Client: Which surface of the target, a metallopeptidase family protein from unclassified Anaerotignum, does this nanobody cover?

Target: MISMEEFEILADQVANEIPSVFYNGLNGGIRLKEEERLHPLSREKAPVYILGLYIKDEFLGCRIELYYGSFAKVCRNFVKERMIKEIRDVLRHEFQHHVEIMCGNIDLILEDEKELKKIEKRRRRNM

Starting nanobody: QVQLQESGGGLVQPGGSLRLSCAASGSTISDSFVGWYRQAPGKQREPVAISFSEGITVYAEPVKGRFTISRDNAQNKVYLQMNSLKPEDTAVYYCWLFNFDTGKQSWGQGTQVTVSS

Consultant: A mostly helical one. The target's Ile18, Pro19, Val21, Phe22, Phe95 and Val99 form a hydrophobic patch, accompanied by polar Glu17, Lys85, Arg88, Arg92, Gln96 and Glu100. All structures and binding effects here are computed, not measured. Numbering is sequential along each chain, not by an antibody scheme.

Client: What do the nanobody mutations D31S and T57G do?

Consultant: They are predicted to be neutral, so the start remains the incumbent. The pose shifts, but both positions are peripheral: 31 stops grazing target Arg92, while 57 starts grazing target Cys103.

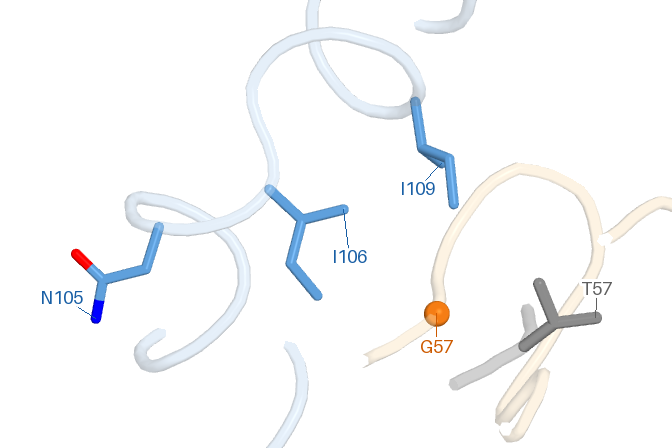
T57G near target Asn105, Ile106 and Ile109, with the old residue gray, the new orange and the target blue. The close-ups each come from a single predicted structure, whose polar contacts are dashed; the text goes by what most predictions agree on, which may be fewer bonds.

Client: And F52L with I56L, in CDR2?

Consultant: Computed binding goes up sharply, making this candidate the incumbent. Leu52 keeps the packing on target Phe22 and Val99 and adds Gln96, including a backbone hydrogen bond. Leu56 lies against target Gln96 and Glu100. Leucines may fit this helix better, though neither mutation can be credited alone.

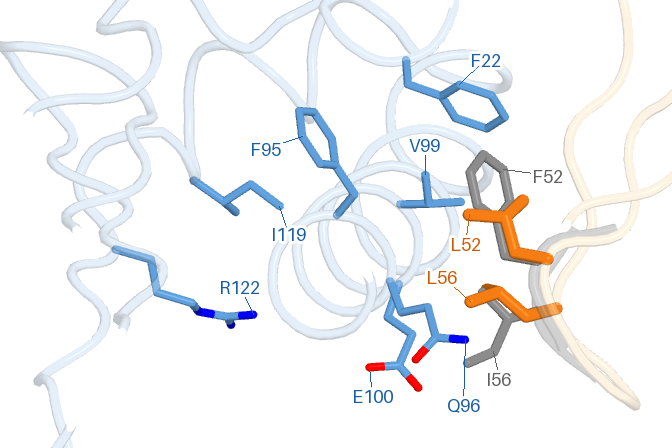
F52L and I56L beside target Phe22, Gln96, Val99 and Glu100.

Client: What about S53H with F100D?

Consultant: The pair is predicted to be strongly deleterious, leaving no reliable pose. Binder Ser53 only brushes the target, but Phe100 in CDR3 rests on target Arg88 and Arg92. Despite its complementary charge, aspartate probably cannot replace a ring lying along those arginines.

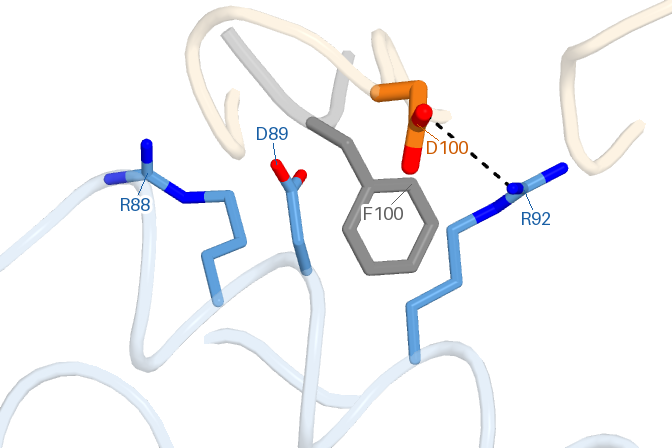
F100D with target Arg88, Asp89 and Arg92.

Client: W96F and T102G?

Consultant: Computed binding goes down steeply, and the placement becomes uncertain. Binder Trp96 covers target Pro19 and Phe22, whereas Thr102 is marginal. A smaller ring may cover less, or glycine may loosen CDR3.

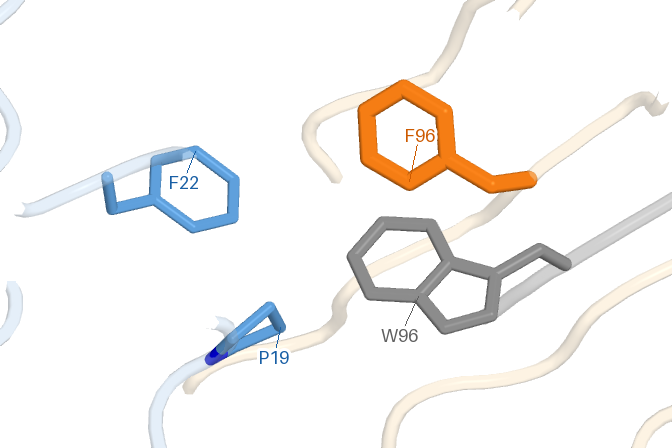
W96F beside target Pro19 and Phe22.

Client: How does L56I with F100L fare?

Consultant: It is predicted to be highly deleterious, with no dependable pose. The candidate alters both the leucine on target Gln96 and Glu100 and the ring on the arginines, so either could be responsible.

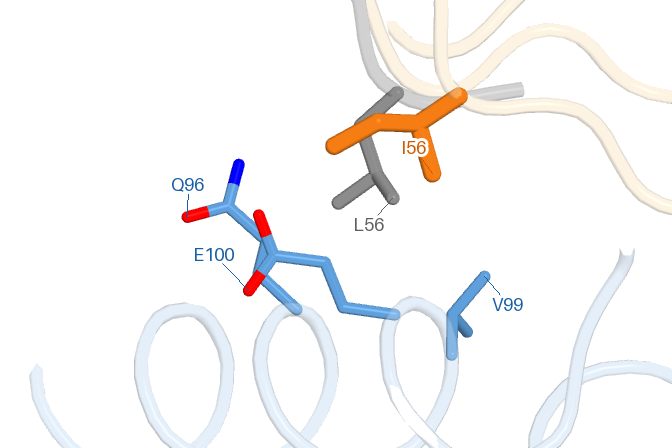
L56I with target Gln96, Val99 and Glu100.

Client: F33W with G55R?

Consultant: Computed binding goes up, and both mutations join the incumbent. In CDR1, Trp33 retains target Phe22, Arg92 and Gln96, reaches Ile18 and Phe95, and hydrogen-bonds to Gln96. Binder Asp31 gains a backbone hydrogen bond to target Arg92, while binder Leu52 loses its own. Arg55 makes no lasting contact, so the larger ring is the likelier cause.

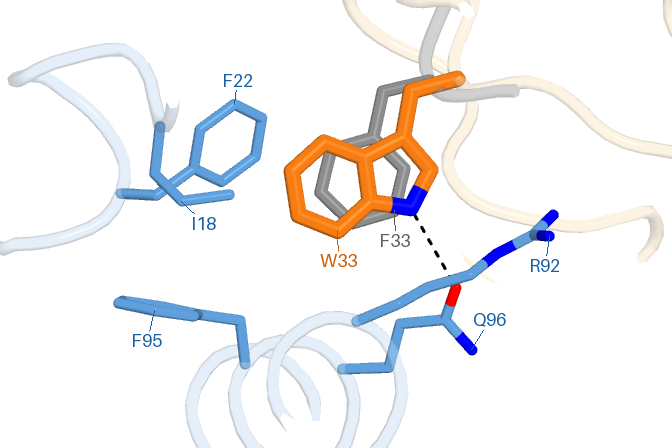
F33W among target Ile18, Phe22, Arg92, Phe95 and Gln96.

Client: S32V and G103A?

Consultant: Together they are predicted to be strongly deleterious. Both positions still only skim the target, but the pose shifts, separating binder Trp33 from target Gln96 and binder Leu56 from target Val99. Added bulk may reshape the loops.

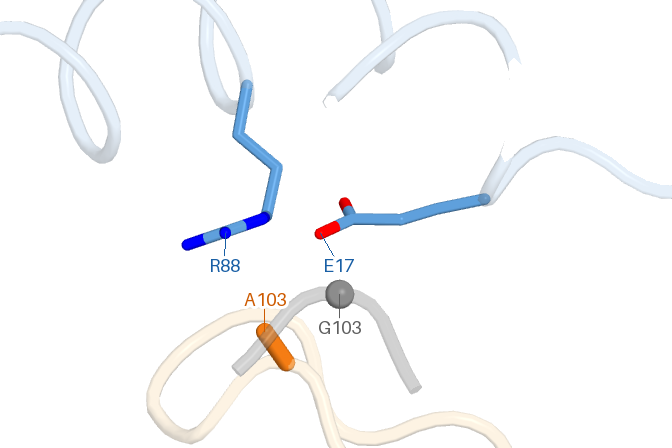
G103A near target Glu17 and Arg88.

Client: What happens with V58A and F100W?

Consultant: Computed binding holds level, so the incumbent stays. Trp100 adds packing on target Ile18 and Leu91 but loses a backbone hydrogen bond to Arg88. Ala58 and its neighbor engage target Gly104 and Ile106, while binder Leu52 leaves target Phe22. Gains and losses may cancel.

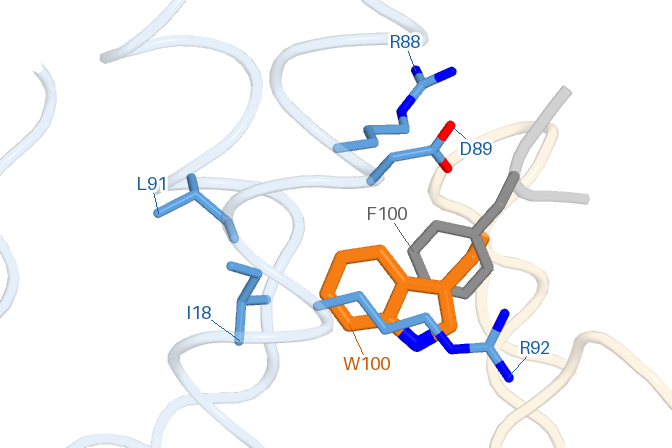
F100W among target Ile18, Arg88, Leu91 and Arg92.

Client: S32A with D101L?

Consultant: Computed binding goes down. Ala32 grazes target Arg92 as serine does. Leu101 keeps the backbone hydrogen bond to target Arg88 but forfeits the salt bridge with Lys85, a possible contributor.

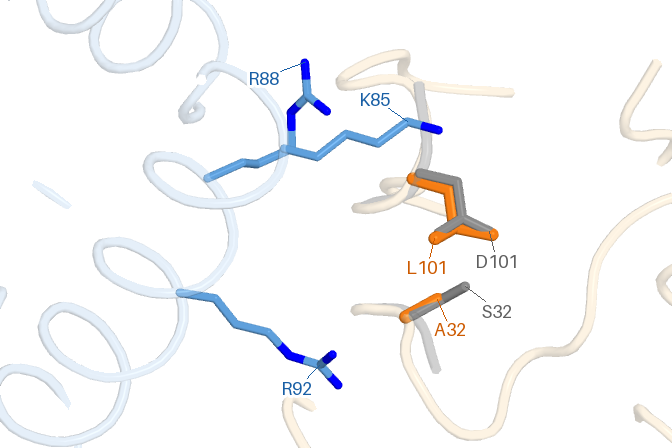
D101L and S32A with target Lys85, Arg88 and Arg92.

Client: And L52Y with W96Q?

Consultant: That candidate is predicted to be severely deleterious and cannot be placed reliably. Tyrosine may crowd the leucine's site on target Phe22, Gln96 and Val99, and glutamine offers no ring for target Pro19.

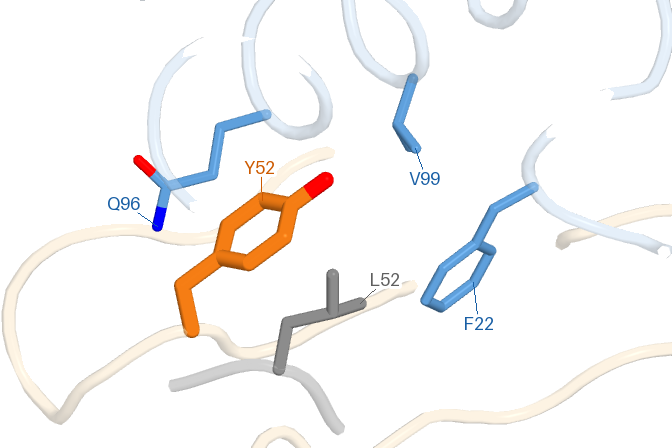
L52Y beside target Phe22, Gln96 and Val99.

Client: S32N and T102L?

Consultant: They are predicted to be neutral and are not kept. Like the residues they replace, both sit at the fringe, brushing target Arg92 and Arg88 respectively.

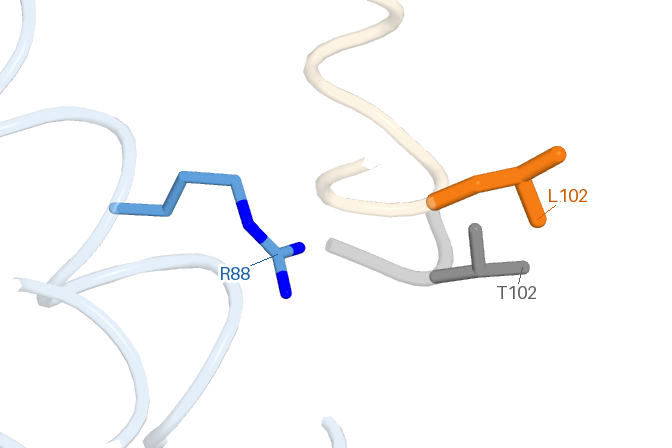
T102L near target Arg88.

Client: What of D101E with G103S?

Consultant: Computed binding goes down sharply, and no trustworthy pose emerges. Glutamate keeps the charge facing target Lys85, so its extra length, or serine's effect on the loop near target Glu17 and Arg88, may be at fault.

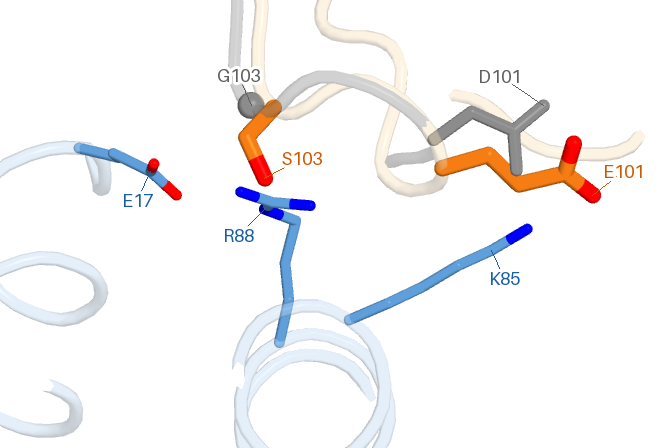
G103S and D101E, laid onto the incumbent's pose, with target Glu17, Lys85 and Arg88.

Client: L52P with G103E?

Consultant: Computed binding is about unchanged, and the incumbent stands. In a shifted pose, Glu103 forms a salt bridge with target Arg88, so glycine is not essential there. That may offset Pro52 losing target Val99 and binder Phe98 leaving target Glu17 and Pro19.

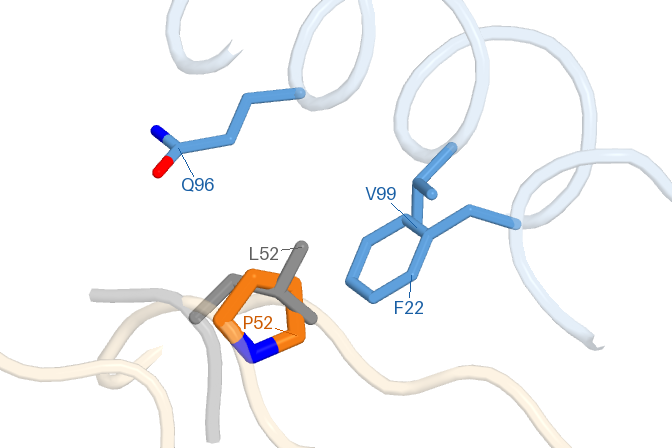
L52P with target Phe22, Gln96 and Val99.

Client: S30N and F98M?

Consultant: These are predicted to be deleterious. Met98 keeps target Glu17 but loses Pro19, which probably prefers an aromatic face. Asn30 loses a faint contact with target Arg92, and binder Asp101 its hydrogen bond to target Arg88. New contacts elsewhere apparently do not compensate.

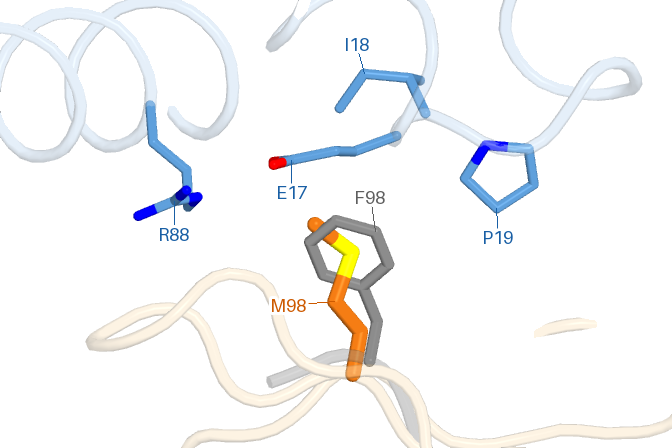
F98M beside target Glu17, Ile18, Pro19 and Arg88.

Client: I50L with D101N?

Consultant: The pair is predicted to be neutral and is set aside. Leu50 meets target Phe22 as isoleucine does. Asn101 keeps the backbone hydrogen bond to target Arg88 without the Lys85 salt bridge, suggesting that bridge is dispensable.

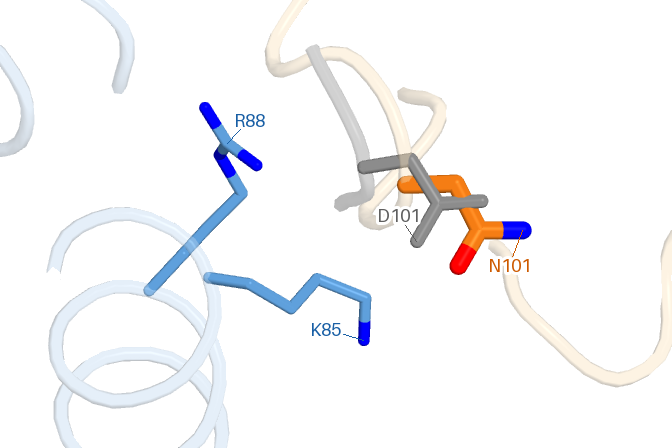
D101N with target Lys85 and Arg88, the incumbent laid onto the new pose.

Client: Which design comes out best?

Consultant: The one carrying F33W, F52L, G55R and I56L, with a confidently modelled interface and computed binding far above the start: QVQLQESGGGLVQPGGSLRLSCAASGSTISDSWVGWYRQAPGKQREPVAISLSERLTVYAEPVKGRFTISRDNAQNKVYLQMNSLKPEDTAVYYCWLFNFDTGKQSWGQGTQVTVSS

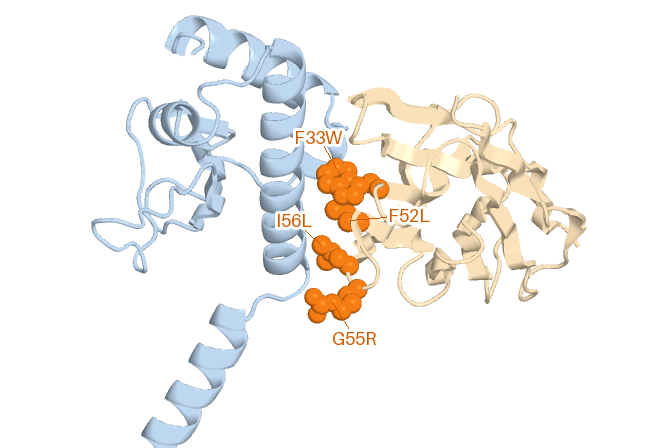
The final complex, target pale blue and nanobody pale orange, with mutated side chains as orange spheres.

Client: So what does this target want?

Consultant: The predictions favor tryptophan at binder position 33, spanning the hydrophobic patch and hydrogen-bonding to target Gln96, with leucines at 52 and 56 alongside and an aliphatic residue at 50. They also favor binder Trp96 and Phe98 over target Pro19, an aromatic at 100 against the target's arginines, and a short polar residue, aspartate or asparagine, at 101.

They discourage shrinking the CDR3 aromatics or pulling the binder away from target Gln96, and extra peripheral contacts need not help. Since every candidate pairs two mutations, these single-position preferences remain inferences.